The target is a DUF3887 domain-containing protein from Lachnospiraceae.

Target sequence: MKKKMIRMMTGMCILAGLLFGCAGSQRLSDNFDEAEVKEAAKNIIVTLNSGEVEALVDEQWNAVMKGAVDSEMLEDQILPIVEELGEFEGFDKEAVTGSKDPDTEQEFAVAVIKAKYEKRKAQFTISFDEDMKVAGFFIK

Starting nanobody, numbered sequentially along the chain: EVQLVESGGGLVQPGRSLTLSCAASGFTISSYVMGWYRQAPGKQRELVAATNTVTTAYADSVKGRFTISRDNAKNSIYLQMNSLRPEDTALYYCAAHRLGNPTPYWGQGTQVTVSS

Backbone model:
């Protein structure tokens, strides 16, 4: 009856987590529904796959995102990346975490969605503010 | 160490102009979405203007009056505020938006007060 807890102490981040908590992602705030966040993130990806970038910006981006990534930028720089992936084949992995701005105390939900395409998998990181508008977007 | 330092705030009469400056250090602004935000007492911080290398965006309440600009050589952004109104009174913050992170780097803020 022995626990292997010592092997879980590998890596500096894990050790810090045992004493003071690991820096980075936080537990999702009660202001968010995890299932809603996952579905919203997948809907963003589906809309992007369809090429409906004006609708994405007009309806789903928050004010900051509209200033950062407008529909013309999506069409010129992001859609070609998505098109090079080939046919969309489905979602593979989905995770949601929380994030908080320590200066403003504003909370966010961060979805990490891995999507399978014909030529490769792509990973989307999509963040939502408390109004469920997109506050951050990244594809790799 | 990443740092954003705002300057140029002050007390002005309605209808007058101010220029805010934000100097960045510890990183190069050329690859970042840079923004100006403001926070009035008892209100949440709101976006005023944002710019990347290609486009700009403005809050509806400031369109036609405020202009954001970027000088990559000086690693700085500016906010030209014309036709100032009492409702523009706020603490103005510079922000640098991080890739894949919904929270920006924040400056300390500079106070703008528009009063008769």
């Amino acid at each position: 009856m022995k626990k292997k807890m010592i092997r879980m102490m590998t890596g500096m981040c894990i050790l810090a987590g045992l004493l003071f908590g690991c820096a980075g992602s936080q537990r999702l705030s009660d202001n968010f529904d995890e299932a809603e966040v996952k579905e919203a993130a997948k809907n963003i990806i589906v809309t992007l796959n369809s090429g409906e970038v004006e609708a994405l910006v007009d309806e789903q981006w928050n004010a900051v995102m509209k200033g950062a990534v407008d529909s013309e930028m999506l069409e010129d720089q992001i859609l070609p990346i998505v098109e090079e992936l080939g046919e969309f084949e489905g979602f593979d992995k989905e995770a949601v975490t929380g994030s908080k701005d320590p200066d403003t105390e504003q909370e966010f939900a961060v979805a990490v969605i891995k999507a399978k395409y014909e030529k490769r998998k792509a990973q989307f990181t999509i963040s939502f503010d408390e109004d469920m508008k997109v506050a951050g977007f990244f594809i790799k | 160490e990443v740092q954003l330092v705002e300057s140029g705030g002050g007390l002005v009469q309605p209808g007058r102009s101010l220029t805010l400056s934000c100097a960045a250090s510890g990183f190069t602004i050329s690859s970042y979405v840079m923004g100006w935000y403001r926070q009035a007492p008892g209100k949440q911080r709101e976006l005023v203007a944002a710019t990347n290398t290609v486009t700009t965006a403005y809050a509806d309440s400031v369109k036609g009056r405020f202009t954001i600009s970027r000088d990559n050589a000086k690693n700085s952004i500016y906010l030209q505020m014309n036709s100032l109104r009492p409702e523009d009174t706020a603490l103005y913050y510079c922000a640098a938006h991080r890739l894949g992170n919904p929270t920006p780097y924040w400056g300390q803020g500079t106070q703008v007060t528009v009063s008769s």

All structures and binding outcomes here are computed predictions, not laboratory measurements.

## Asn52→Leu + Pro102→Met

The first design places hydrophobic side chains in the binder's CDR2 and CDR3 loops. The starting nanobody has no reliable pose, so the original residues' contacts are unknown. Predicted binding is reduced. The variant cannot be placed reliably either, leaving the loss unexplained.

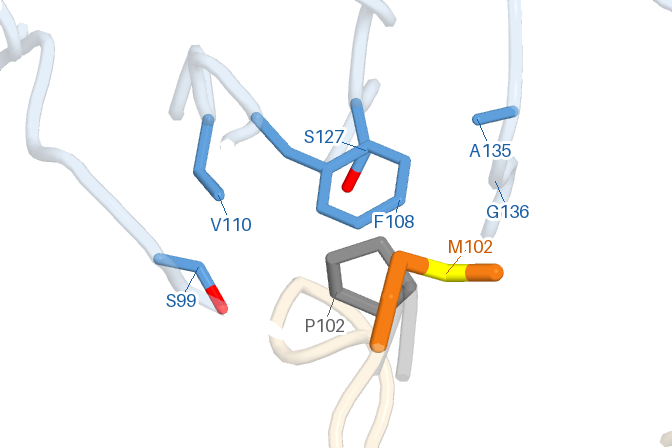
Pro102→Met with target Phe108, Val110 and Ser127, showing the old side chain in gray, the new in orange and target residues in blue. These views use one predicted model apiece and draw its polar contacts as dashes; the text follows the consensus of the predictions, so the two can differ.

## Thr55→Leu

Thr55 in CDR2 likewise has no assignable contacts yet. With leucine there, predicted binding is essentially unchanged. Leu55 reaches target Met73, but this hydrophobic pairing brings no net gain, and the start remains the parent sequence.

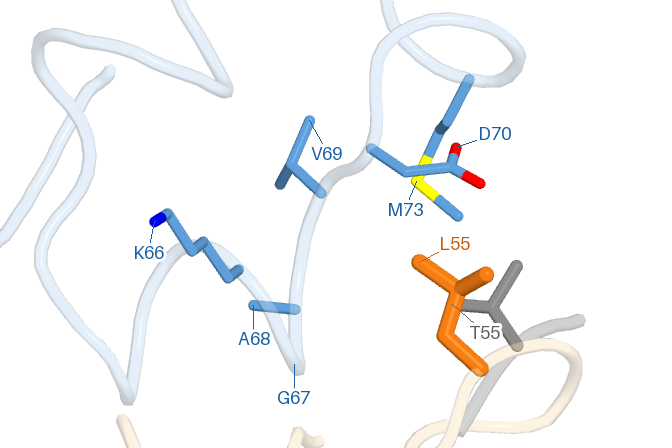
Thr55→Leu with target Val69, Asp70 and Met73.

## Pro102→Phe

This substitution exchanges the CDR3 proline, its partners still unknown, for an aromatic residue. The calculation disfavors it. No dependable pose emerges, though one possibility is that the loop needs proline's stiffness.

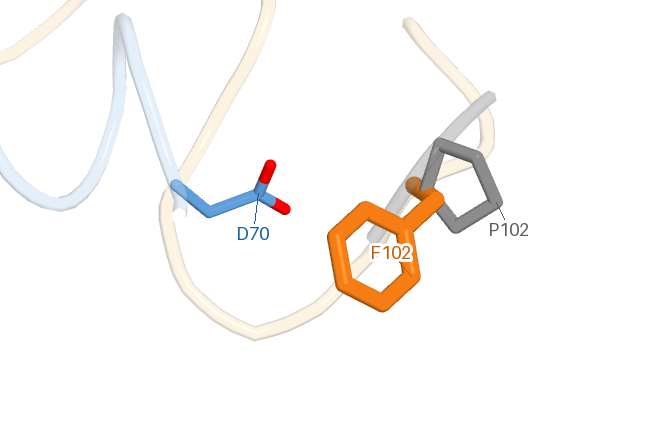
Pro102→Phe with target Asp70, the old binder overlaid on the new pose.

## Ala57→Tyr

Ala57, in CDR2 of the still unplaced binder, becomes a much larger tyrosine. Predicted binding is improved, and this design becomes the parent sequence. It adopts a defined pose, with Tyr57 against target Ala63. The broad ring probably covers helix surface that a methyl group cannot reach.

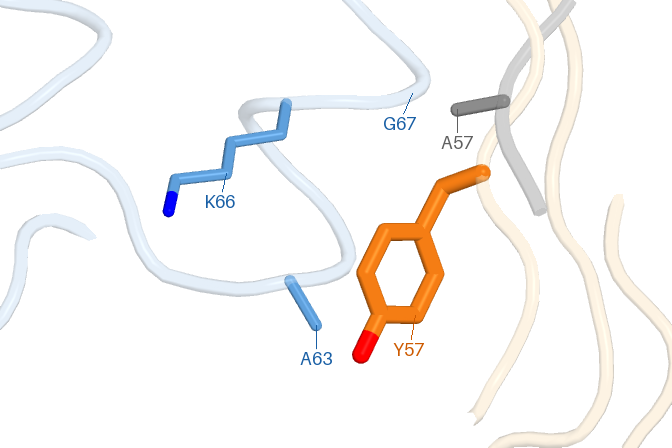
Ala57→Tyr with target Ala63, Lys66 and Gly67.

## Ala50→Gly + Tyr57→Asp

In CDR2, Ala50 grazes target Gly67, while Tyr57 rests on target Ala63. Replacing both sharply reduces predicted binding, and the pose becomes uncertain. Losing the useful ring is a likely cause, although glycine's flexibility may contribute.

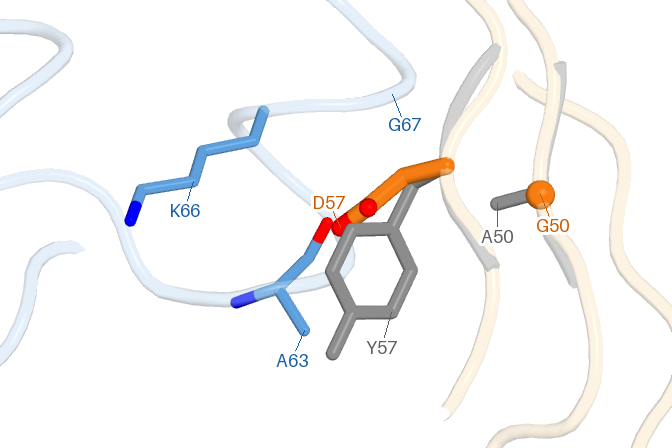
Ala50→Gly + Tyr57→Asp overlaid on the parent's pose, with target Ala63, Lys66 and Gly67.

## Gly100→Ser

Gly100 in CDR3 lightly brushes target Thr125, Ser127, Phe137 and Phe138. Serine leaves predicted binding about unchanged and is not kept. It settles against target Phe138, but binder Thr103 loses touch with target Phe108, so gain and loss may cancel.

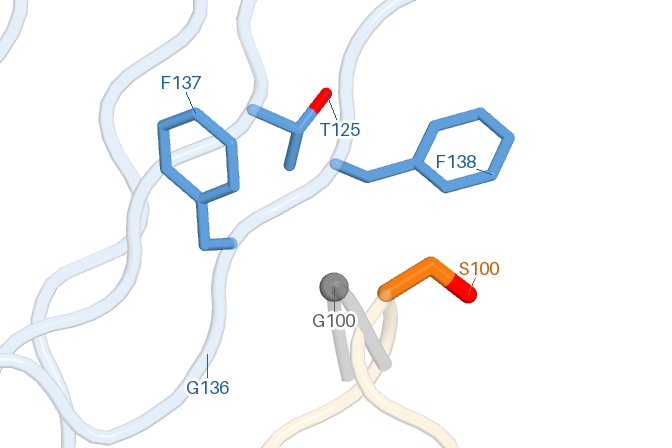
Gly100→Ser with target Thr125, Phe137 and Phe138.

## Thr103→Asp

The binder's Thr103, in CDR3, lies against target Asp101 and Phe108. Aspartate here is strongly disfavored by the calculation, and the binder no longer has a clear placement. A negative charge beside target Asp101 is plausibly repelled.

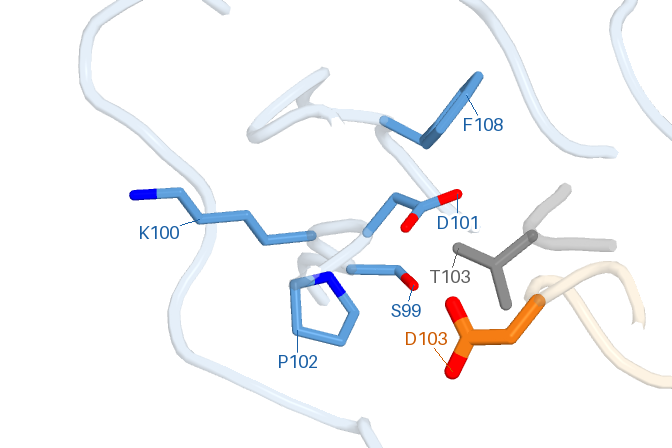
Thr103→Asp overlaid on the parent's pose, with target Asp101 and Phe108.

## Tyr57→Ile + Thr103→Lys

This design alters both the ring on target Ala63 and the threonine beside target Asp101 and Phe108. Predicted binding is greatly reduced, with no trustworthy pose. Lysine could in principle pair with the aspartate, but it may be too long, and the missing ring could also explain the loss.

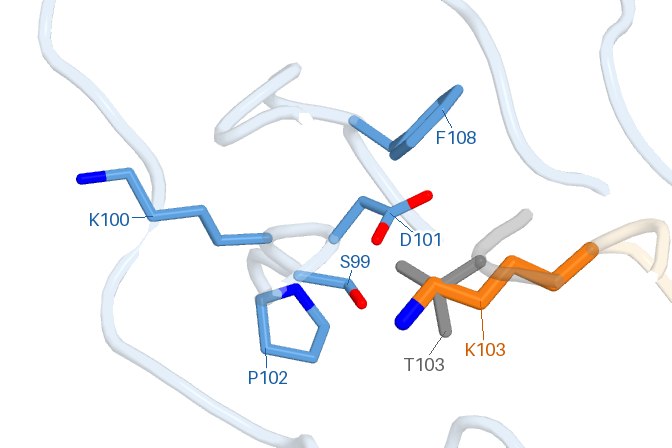
Thr103→Lys with target Lys100, Asp101 and Phe108.

## Val33→Phe + Thr103→Gln

Val33 in CDR1 touches target Ala68, and Thr103 again starts beside target Asp101 and Phe108. The calculation strongly disfavors the pair and finds no convincing pose. Both replacements are larger and may crowd the interface, but their effects cannot be separated.

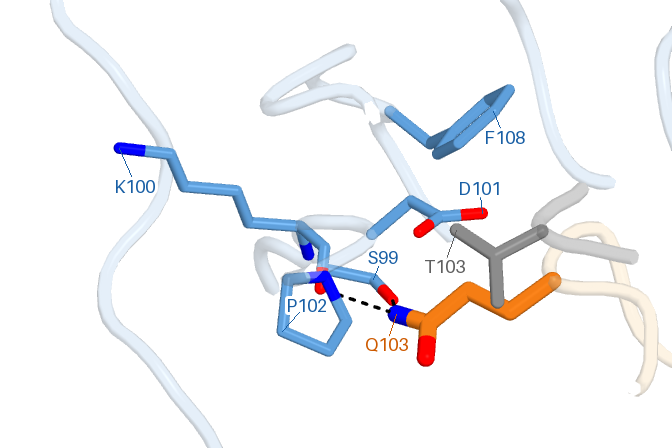
Thr103→Gln with target Ser99, Asp101 and Phe108.

## Asn52→Ser

Asn52 in CDR2 hydrogen-bonds to the backbone of target Gly67 and Ala68, and leans on the latter. With serine, predicted binding is greatly improved, and the substitution joins Tyr57 in the parent sequence.

Ser52 keeps those interactions and adds a backbone-to-backbone hydrogen bond with target Gly67. Binder Thr55 gains contact with target Ala68 and Val69, and Tyr57 with target Lys66. The shorter side chain seems to let the whole loop draw closer.

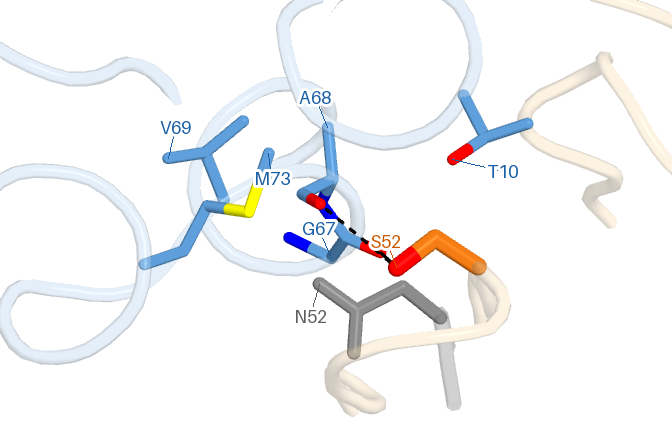
Asn52→Ser with target Gly67, Ala68 and Val69.

## Thr55→Val

Thr55 now lies along the target from Gly67 to Asp70. Valine has nearly the same shape, with a methyl in place of the hydroxyl. Predicted binding is sharply reduced.

Val55 loses target Val69, and binder Ser52 loses a hydrogen bond to target Gly67. New contacts from Tyr57 to target Gly67 and Pro102 to target Val110 do not compensate. Threonine's polar hydroxyl may help this closely fitted loop sit properly.

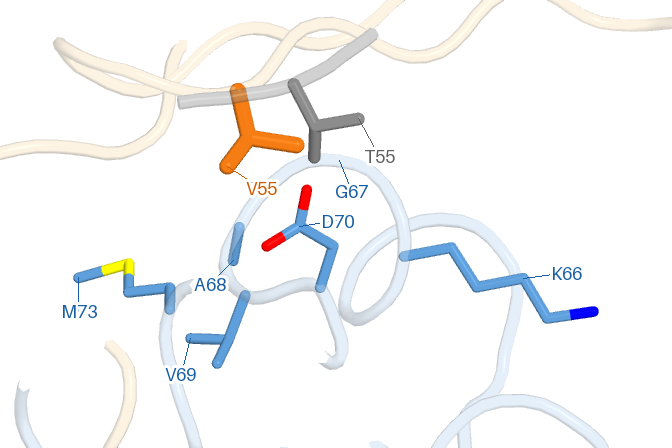
Thr55→Val with target Gly67, Ala68, Val69 and Asp70.

## Val54→Asp

Val54 in CDR2 makes a hydrophobic contact with target Met73. The substitution is disfavored by the calculation. Asp54 finds no lasting partner, and neighboring Thr55 loses target Ala68 and Val69. A carboxylate probably prefers water to the methionine surface.

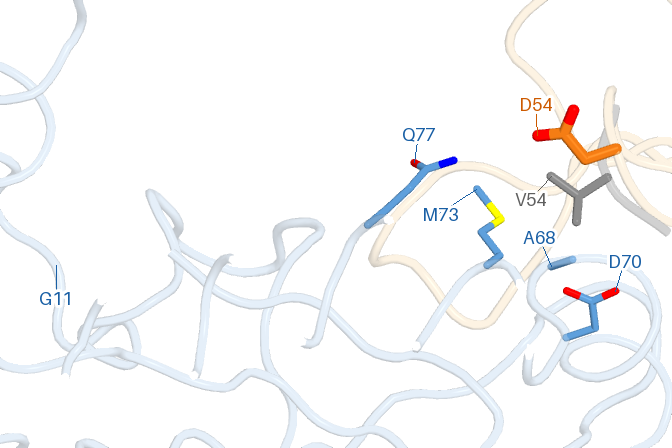
Val54→Asp with target Ala68, Asp70 and Met73.

## Thr53→Asn + Thr55→Lys

Of these CDR2 threonines, Thr53 has no consistent target contact, while Thr55 spans target Gly67 to Asp70. Predicted binding is greatly reduced. Asn53 stays unengaged, and Lys55 touches only target Asp70.

Binder Ser52 loses hydrogen bonds to target Gly67 and Ala68, and Leu47 loses target Val64, although Leu99 gains target Val69. The long lysine may push the loop away, but it is not tested alone.

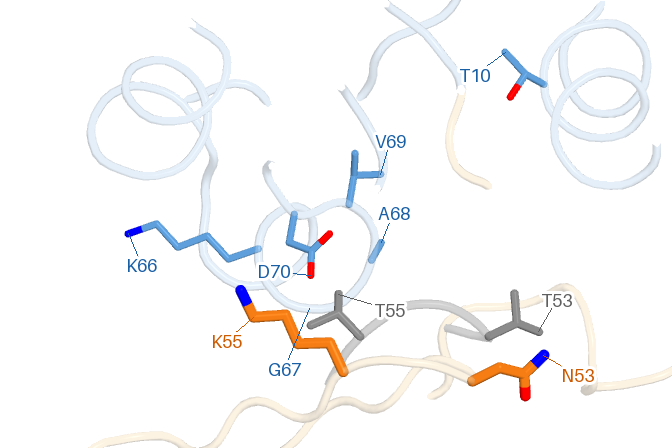
Thr53→Asn + Thr55→Lys with target Gly67, Ala68, Val69 and Asp70.

## Pro102→Thr

In the parent sequence, binder Pro102 sits on the target's strands at Phe108 and Ser127. The calculation strongly disfavors threonine, leaving the pose unresolved. As with the earlier replacements here, the loss of a compact, rigid ring may unsettle CDR3.

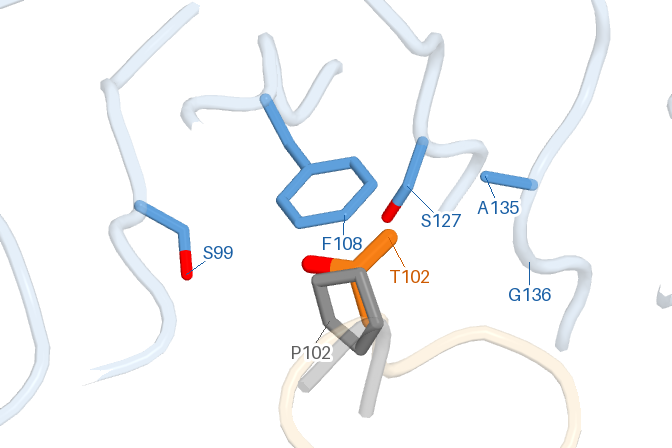
Pro102→Thr with target Phe108 and Ser127.

## Val33→Phe + Leu99→Ile

Val33 contacts target Ala68, while Leu99 in CDR3 only skims target Met8 and Met12. Together, the substitutions reduce predicted binding by a wide margin.

Phe33 reaches target Val64, Gly67 and Ala68, and Ile99 meets target Phe138. However, the pose shifts: binder Leu47 leaves target Ala63 and Val64, and Ser52 loses its backbone bond to target Gly67. The bulky ring may act as a wedge, though isoleucine could share responsibility.

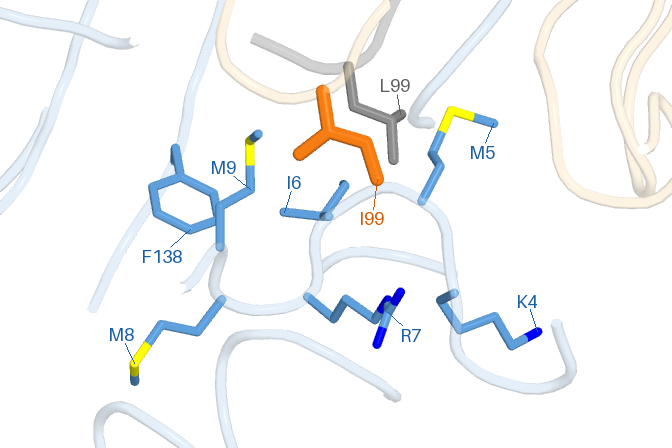
Leu99→Ile with target Met8, Met9 and Phe138.

## Val54→His + Arg98→Asp

Val54 touches target Met73, whereas Arg98 in CDR3 has no stable partner on the target. This design is favored by the calculation, and both substitutions are kept.

His54 retains target Met73, Asp98 remains unengaged, and binder Pro102 gains target Val110. Histidine's ring may suit the methionine, or the charge reversal may adjust CDR3. The contacts do not settle which matters.

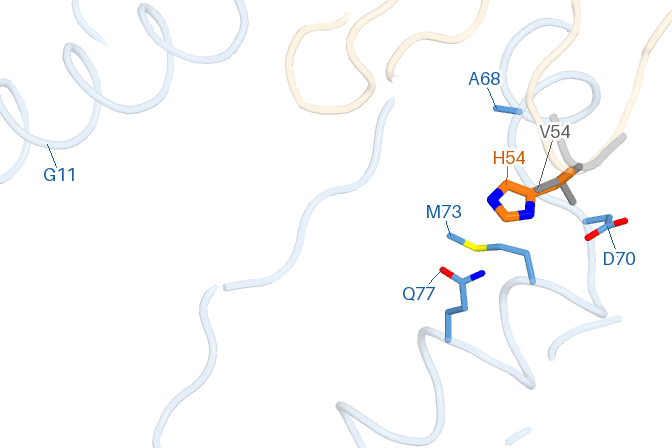
Val54→His with target Asp70, Met73 and Gln77.

## What the predictions favor

The best design carries Asn52→Ser + Val54→His + Ala57→Tyr + Arg98→Asp. Its interface is confidently modelled, and predicted binding is greatly improved over the start.

Final sequence: EVQLVESGGGLVQPGRSLTLSCAASGFTISSYVMGWYRQAPGKQRELVAATSTHTTYYADSVKGRFTISRDNAKNSIYLQMNSLRPEDTALYYCAAHDLGNPTPYWGQGTQVTVSS

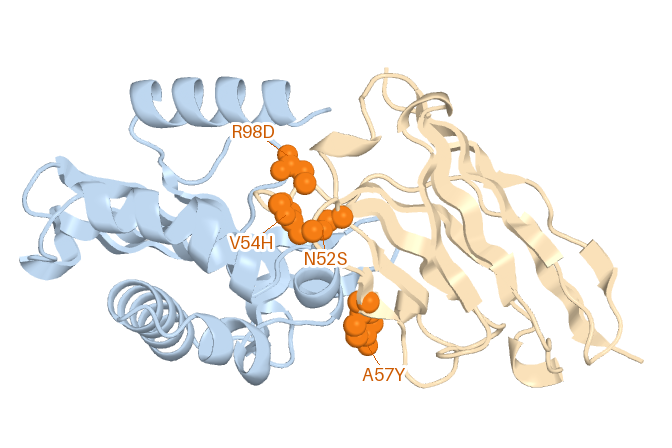
The final complex, with the target pale blue, the binder pale orange and side chains that differ from the start as orange spheres.

Along the target's helical region and adjoining loop, the predictions favor a close-fitting CDR2. That means a small hydrogen-bonding serine at 52, threonine at 55, a tyrosine ring at 57 over target Ala63 and Lys66, and valine or histidine at 54 against target Met73. Binder Val33, Leu47 and His97 add further contact with the helix.

On the target's strands, they favor binder Pro102 against Phe108, Val110 and Ser127, with a compact, neutral Thr103 beside it. Binder Leu99 bridges both regions, touching target Met65 and Ala68 while forming a backbone hydrogen bond with target Phe137. In the framework, Trp106 hydrogen-bonds to target Asp101 and Arg45 touches target Thr104, though neither is varied here.

The predictions argue against aspartate at binder positions 54 or 103, replacing Pro102, or replacing Thr55 once CDR2 is seated. Paired substitutions also suggest avoiding bulk at 33 and keeping the ring at 57. Throughout, they favor preserving the hydrogen bonds to the backbone of target Gly67 and Ala68 over adding contacts at their expense.